# Exploring a nanobody interface with a putative glutaredoxin

The target is a putative glutaredoxin protein: MGIHVLVRTTPPCGYCVKTKALLDMKGLAYTTEDHETPERVEAFKNAGHRSFPRVFIDDELIGGFDELQAHLQDKSSGDDDF

The starting nanobody, numbered sequentially like the target, is: QVQLVESGGGLVQAGGSLRLSCAASGFISSIMGIAWFRRAPGKEREFVAAILLELGVTFYTDSVKGRFTISRDHAKNTVSLQMNSLRPEDTAVYYCAAELIGNRGYDPYAYWGQGTRVTVSA

This is the structural model for those sequences.
Amino acid sequence: MGIHVLVRTTPPCGYCVKTKALLDMKGLAYTTEDHETPERVEAFKNAGHRSFPRVFIDDELIGGFDELQAHLQDKSSGDDDF
Amino acid sequence: QVQLVESGGGLVQAGGSLRLSCAASGFISSIMGIAWFRRAPGKEREFVAAILLELGVTFYTDSVKGRFTISRDHAKNTVSLQMNSLRPEDTAVYYCAAELIGNRGYDPYAYWGQGTRVTVSA
């Protein structure tokens, strides 16, 4: 499962921080792409995105923090010890 | 609706200290985070420090790390910025701003105070 998150860290975005915290708590590996410069923010807007964060799983946009939280609840299957 | 009021600005010599306060009123339960920004003469407003209230996590721009500390005061509706080892380049109008729960868009901070002036003399 490949998780990639478009974030803004300066100034910090509260939902970006919560998204990283959720992924860390679940032990899921992820990558981020910071949008700290006007050029990067403009590219973000030109791609059609409207808010931070943007969460991708296997290259599919699932949304922001709320959508990720719902996604992980739907995909949650207890311990995989078997 | 949230209202923010800054205080604690003033004139100080380089190497000195000041403590800024940001008092919040209104629907303060909707505040996710409080940040400090500053605007130096002739420059754009820049991020200084932030605290996310639920998580208690703090953030600082590199130029102030180790010198400035953002904290939530004993007065529940107040966030402070302790500024130590002040330098002339810290001279600016300092603003506090709030990020609200449910805020959307490219910029997380929707509510702003009127600012407090800090002048650091050489």

All structures and binding changes here come from a computer model's assessment of predicted interfaces, not from measurements.

## The target's Pro12–Val17 patch and nearby backbone contacts

What does Leu52Phe + Arg104Tyr do to the starting nanobody?

Prediction: The modelled interaction gets stronger. In CDR2, Leu52 rests on target Gly14 and Val17, and the larger Phe52 also reaches Pro12 and Cys13. In CDR3, Arg104 has no stable partner, whereas Tyr104 lies against target Tyr15 and hydrogen-bonds to Asp66. Binder Gly105 also gains a backbone hydrogen bond with the target's own Phe52. Either mutation could contribute, and both are carried forward.

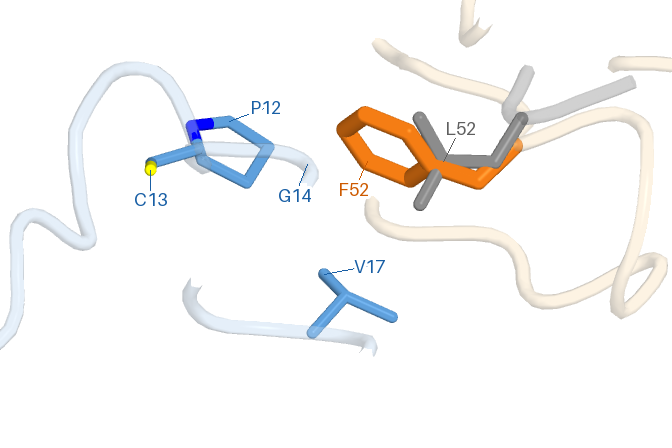
Leu52Phe, with the old side chain in gray, the new one in orange, and target Pro12, Cys13, Gly14 and Val17 in blue. These views use one predicted model apiece and draw its polar contacts as dashes; some don't hold up in repeat predictions, and the text doesn't count them.

How does the binder respond to Phe52Asp?

Prediction: It is predicted to bind more weakly than the best design so far. Asp52 keeps target Val17 but loses the ring's contacts with Pro12, Cys13 and Gly14. A short, charged side chain probably suits this largely nonpolar patch poorly, and Phe52 stays.

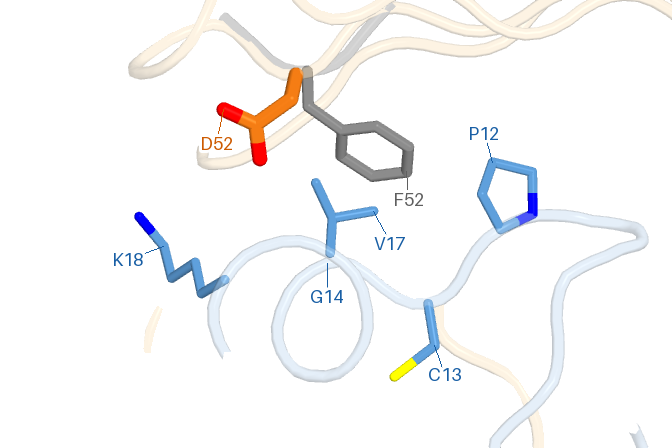
Phe52Asp beside target Pro12, Cys13, Gly14, Val17 and Lys18.

What follows from Gly105Leu in CDR3?

Prediction: This mutation is expected to hurt. The backbone hydrogen bond from Gly105 to target Phe52 disappears, and leucine finds no lasting contact in return. Glycine, which is retained, may allow a loop shape that larger residues cannot easily adopt.

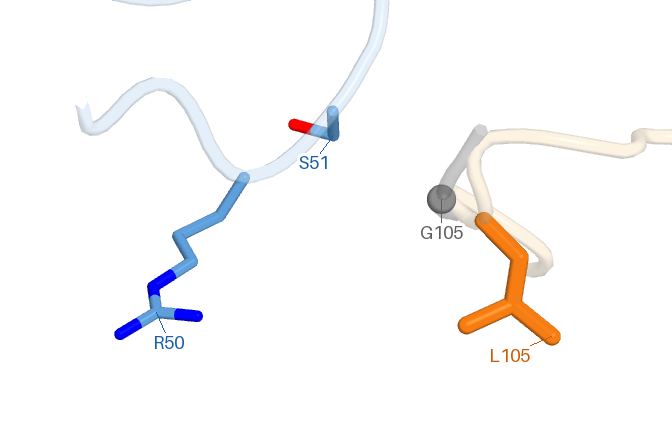
Gly105Leu near target Arg50 and Ser51.

How does Phe59Trp in CDR2 compare?

Prediction: The variant comes out behind, so Phe59 remains. Both rings touch target Pro12 and Val17, leaving the difference unexplained by the contacts.

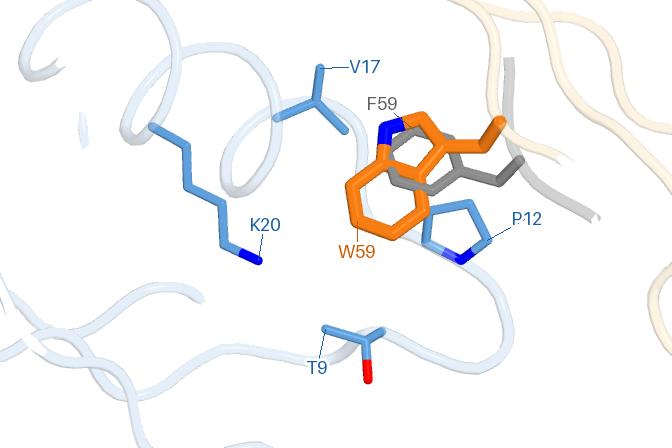
Phe59Trp with target Thr9, Pro12, Val17 and Lys20.

What about Leu55Ile + Glu99Tyr, in CDR2 and CDR3 respectively?

Prediction: The pair is predicted to diminish binding. Ile55 adds target Val17 to leucine's contact with Lys18. Tyr99 preserves glutamate's hydrogen bond to the target Gly14 backbone while pressing against Cys13, Gly14 and Tyr15. However, binder Gly105 loses its bond to target Phe52, which may outweigh the added packing. Neither mutation is kept.

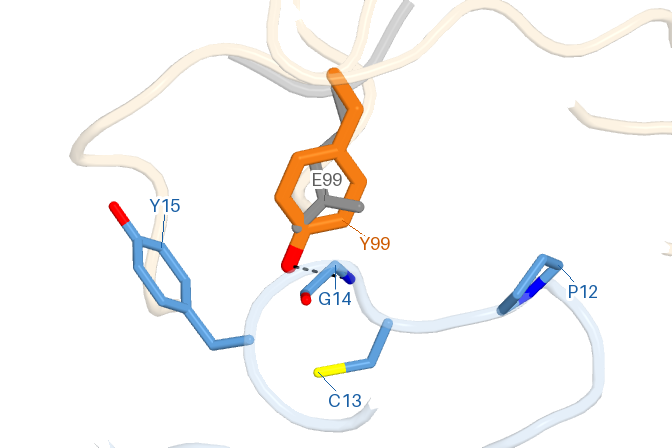
Glu99Tyr beside target Pro12, Cys13, Gly14 and Tyr15.

## Packing around target Phe44 and Gly14

What is the effect of Tyr106Val in CDR3?

Prediction: The nanobody is predicted to bind more tightly. Both residues make a backbone hydrogen bond to target Arg8 and lean on Phe44, Lys45 and Arg50. Valine gives up tyrosine's packing and hydrogen bond with target His49 but gains contact with target Phe52. A compact nonpolar group may settle better between the two phenylalanines. Val106 joins the best design so far.

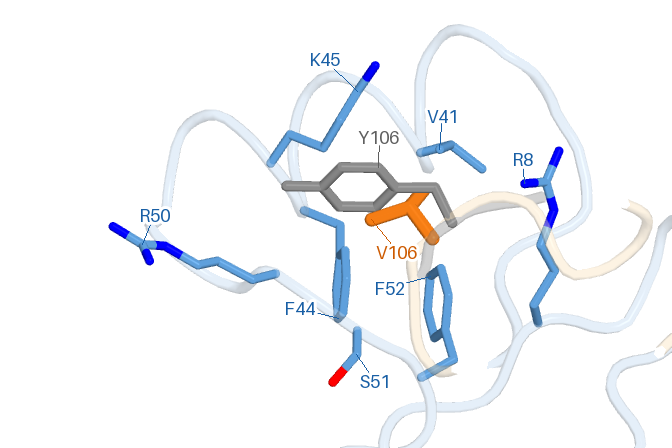
Tyr106Val among target Arg8, Phe44, Lys45, Arg50 and Phe52.

Where does Glu54Gln + Gly102Tyr + Val106Ile leave the binder?

Prediction: It falls behind in the model. In CDR2, Gln54 only grazes target Lys18, as Glu54 does, while Ile106 reproduces valine's contacts. The clearest change is in CDR3, where Tyr102 loses glycine's backbone hydrogen bond to target Tyr15, although binder Ile101 and Tyr104 pick up bonds to that residue. This rearrangement may be costly, but no mutation is isolated, and all are dropped.

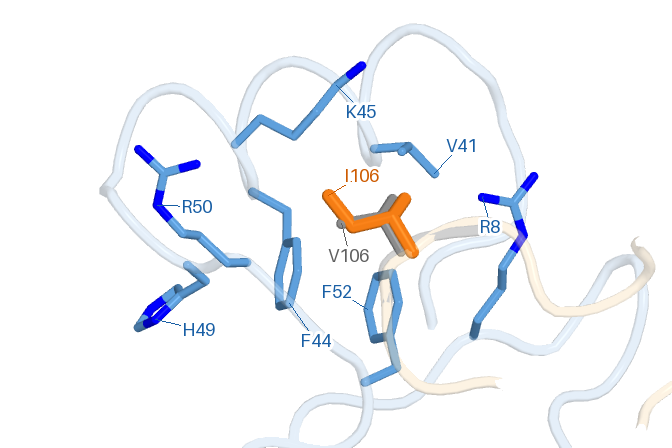
Val106Ile among target Arg8, Phe44, Lys45, Arg50 and Phe52.

What happens with Glu99Tyr + Gly105Tyr?

Prediction: The modelled interaction gets much weaker, and the variant is set aside. Tyr99 again keeps the bond to target Gly14 and packs along Cys13 to Tyr15. Tyr105 merely brushes target Arg50, and the backbone bond with target Phe52 shifts from binder position 105 to Tyr104. Binder Pro108 also loses target Cys13. Together, the new rings probably push CDR3 out of position.

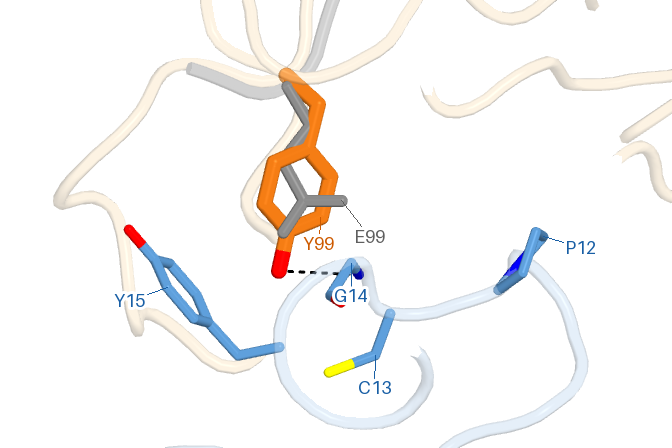
Glu99Tyr with target Pro12, Cys13, Gly14 and Tyr15.

What does Phe52Leu, restoring the binder's original residue, do?

Prediction: The reversal is expected to hurt binding. Leucine holds on to target Gly14 and Val17 but no longer reaches Pro12 or Cys13. This isolates one half of the first variant and suggests that the ring's broader coverage is useful in itself. The binder keeps Phe52.

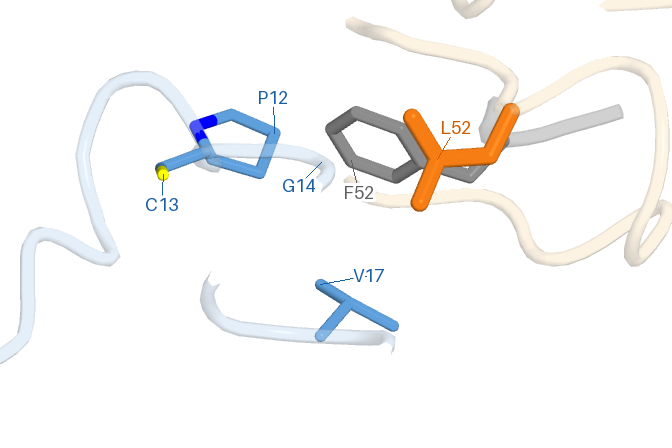
Phe52Leu against target Pro12, Cys13, Gly14 and Val17.

## Contacts along the target helix from Gly14 to Lys18

How does CDR3 fare with Glu99Asp + Ile101Tyr + Asp107Glu?

Prediction: The combination is predicted to boost binding. Asp99 maintains the hydrogen bond to the target Gly14 backbone, and Glu107 maintains the salt bridge with target Arg8. Where Ile101 only skims target Tyr15, Tyr101 rests on Lys18, and binder Tyr104 gains a hydrogen bond to Tyr15. The benefit could come from the new packing, the altered reach of the acids, or both. All three mutations are carried forward.

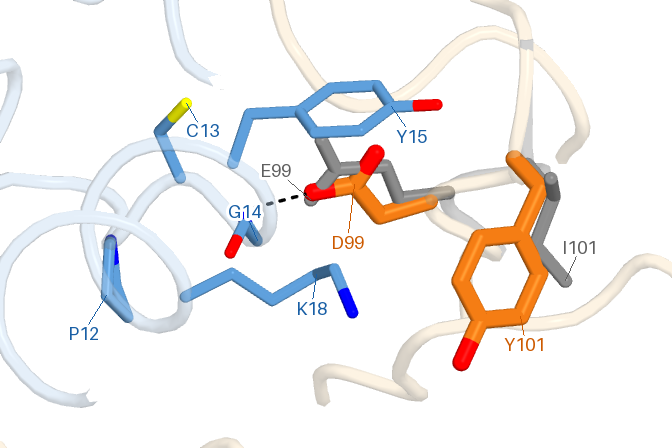
Glu99Asp + Ile101Tyr near target Gly14, Tyr15 and Lys18.

What comes of Gly102Val in the same loop?

Prediction: The computed interaction weakens. Val102 loses glycine's backbone hydrogen bond to target Tyr15, and binder Tyr101 forms one instead. Tyrosine at 102 accompanies a similar shift, suggesting that this part of the loop works best without a side chain. Gly102 stays.

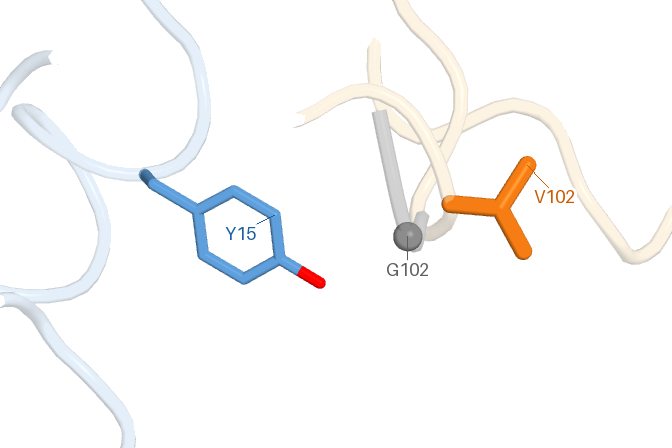
Gly102Val beside target Tyr15.

How does Asp99Ser affect the binder?

Prediction: It comes out behind the best design so far, which keeps Asp99. Serine loses the bond to the target Gly14 backbone. Binder Tyr101 also leaves target Lys18, Tyr104 loses its bond to target Tyr15, and the backbone bond with target Phe52 moves from Gly105 to Tyr104. The acid may therefore anchor much of the loop.

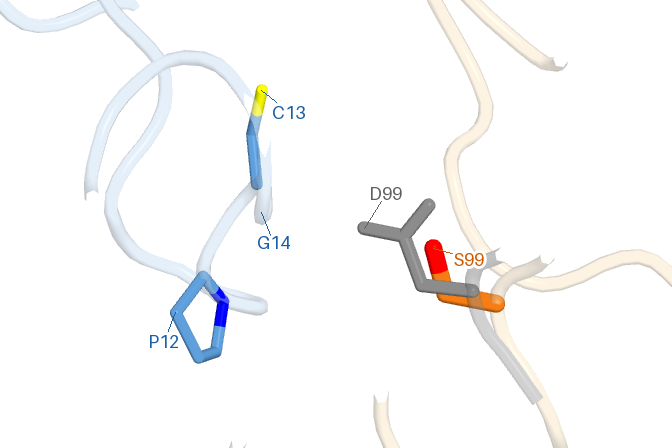
Asp99Ser near target Pro12, Cys13 and Gly14.

What does Glu54Asp + Phe59Leu do in CDR2?

Prediction: This variant is predicted to bind far more weakly and is discarded. In the best design so far, Glu54 forms a salt bridge with target Lys18, which the shorter Asp54 does not make. Leu59 retains target Pro12 but loses Val17. Binder Leu55 gains contact with target Lys18, while Val106 loses target Arg50. Reduced reach at both mutated positions is a plausible cause, though their shares are unknown.

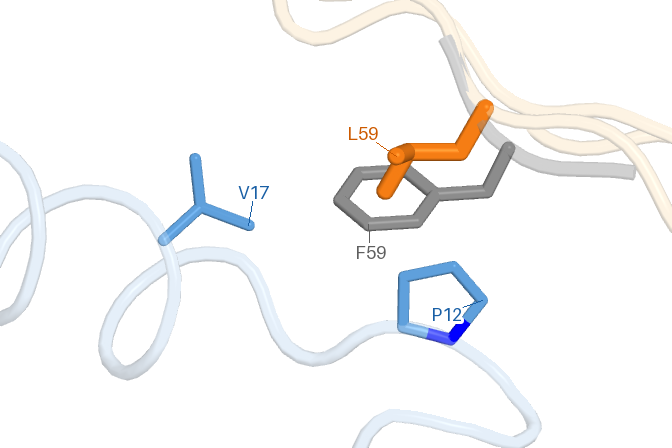
Phe59Leu against target Pro12 and Val17.

## Around target Arg8, Pro11 and Tyr15

What is the result of Tyr104His + Gly105Met + Pro108Trp in CDR3?

Prediction: Modelled binding diminishes sharply, and none of these mutations is kept. His104 still touches target Tyr15 but lacks tyrosine's hydrogen bonds to Tyr15 and Asp66. Met105 loses the backbone bond with target Phe52. Trp108 extends proline's contacts with target Pro11 and Cys13 to Arg8, Pro12 and Phe52, and bonds to the Pro12 backbone, but binder Glu107 loses its salt bridge to Arg8. The extra packing apparently cannot repay the lost polar links.

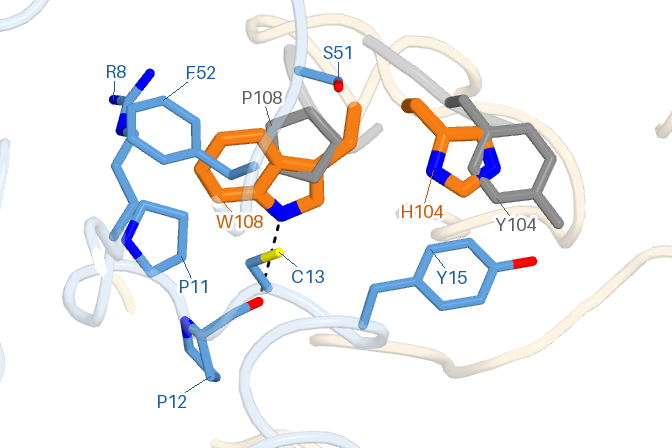
Pro108Trp + Tyr104His with target Arg8, Pro11, Pro12, Cys13, Tyr15 and Phe52.

How does Leu100Val + Asn103Gly + Tyr109Phe in CDR3 compare?

Prediction: It comes out behind and is not adopted. Binder positions 100 and 103 lose their faint contacts with target Tyr15. Phe109 still sits on target Pro11, but without tyrosine's hydroxyl it cannot bond to the Pro12 backbone. That loss is a likely contributor, although the new glycine could also loosen the loop.

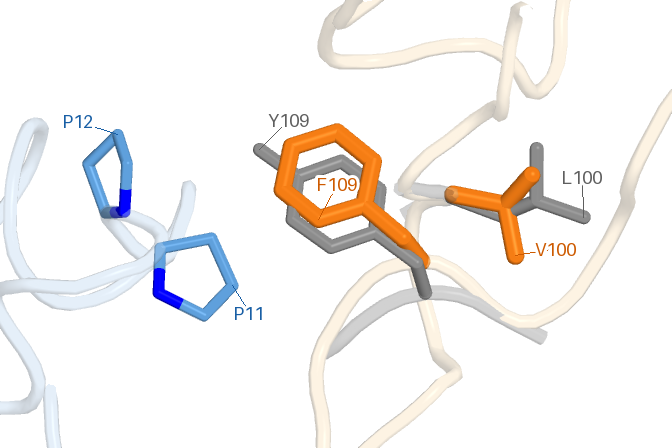
Tyr109Phe + Leu100Val with target Pro11 and Pro12.

What does Pro108Tyr do on its own?

Prediction: Modelled binding is essentially unchanged, so the binder keeps Pro108. Tyrosine preserves the contacts with target Pro11 and Cys13, adds Arg8 and Pro12, and hydrogen-bonds to the Pro11 backbone. There seems to be room for a ring, but the contacts do not explain why it brings no gain.

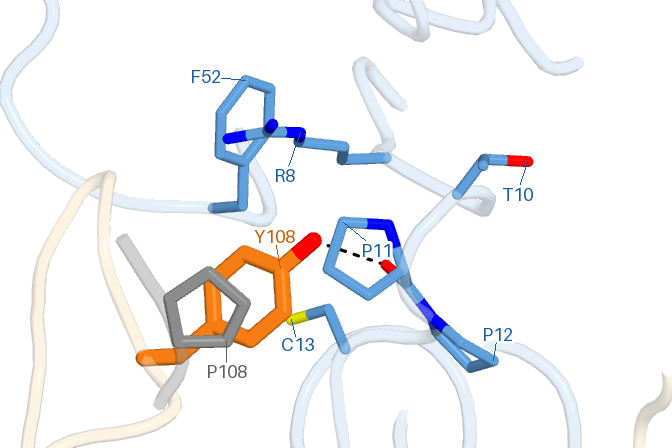
Pro108Tyr among target Arg8, Pro11, Pro12 and Cys13.

What happens to the binder with Glu54Asp + Tyr104Lys?

Prediction: The pair is expected to hurt binding. Asp54 again fails to make the salt bridge with target Lys18. Lys104 loses tyrosine's contacts with target Tyr15 and Asp66 and, like the original arginine, finds no stable partner. Binder Gly105 loses its bond to target Phe52, although Val106 gains target Val41. Either mutation may be responsible, and neither is kept.

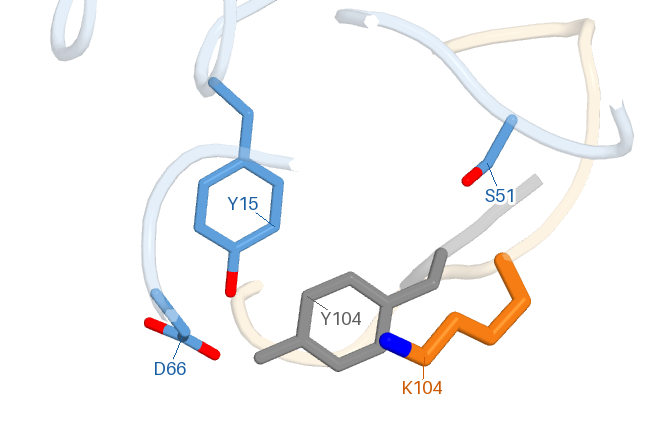
Tyr104Lys near target Tyr15, Ser51 and Asp66.

## The whole interface

The best design overall carries Leu52Phe + Glu99Asp + Ile101Tyr + Arg104Tyr + Tyr106Val + Asp107Glu and is predicted to bind far more tightly than the starting nanobody.

Its sequence is: QVQLVESGGGLVQAGGSLRLSCAASGFISSIMGIAWFRRAPGKEREFVAAIFLELGVTFYTDSVKGRFTISRDHAKNTVSLQMNSLRPEDTAVYYCAADLYGNYGVEPYAYWGQGTRVTVSA

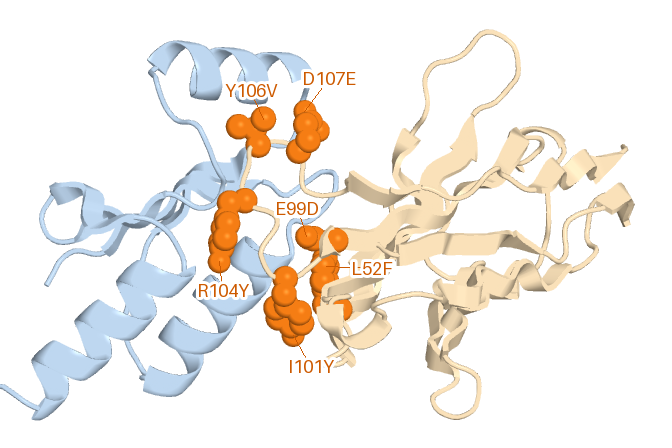
The final complex, with the target in pale blue, the binder in pale orange, and side chains that differ from the start as orange spheres.

Over the target's Pro12–Val17 patch, the predictions favor phenylalanine at binder positions 52 and 59. Near target Phe44 and Phe52, they prefer compact valine to tyrosine at 106. Binder Met32, Phe37 and Phe47 supply further packing but are untested.

Acidic binder residues appear to suit three sites: Glu54 at target Lys18, Asp99 at the Gly14 backbone, and Glu107 at Arg8. Tyrosines serve at 101 against target Lys18, at 104 against Tyr15 and Asp66, and at 109 against Pro11 and Pro12. Apart from Asp99, the support for these comes from combined mutations.

The predictions also favor glycine at binder positions 102 and 105, where the backbone itself bonds to the target. They argue against adding side chains there, putting leucine or aspartate at 52, enlarging 59 to tryptophan, or removing the acid at 99. Variants that gain bulky contacts while disturbing the CDR3 hydrogen bonds consistently come out behind in the model.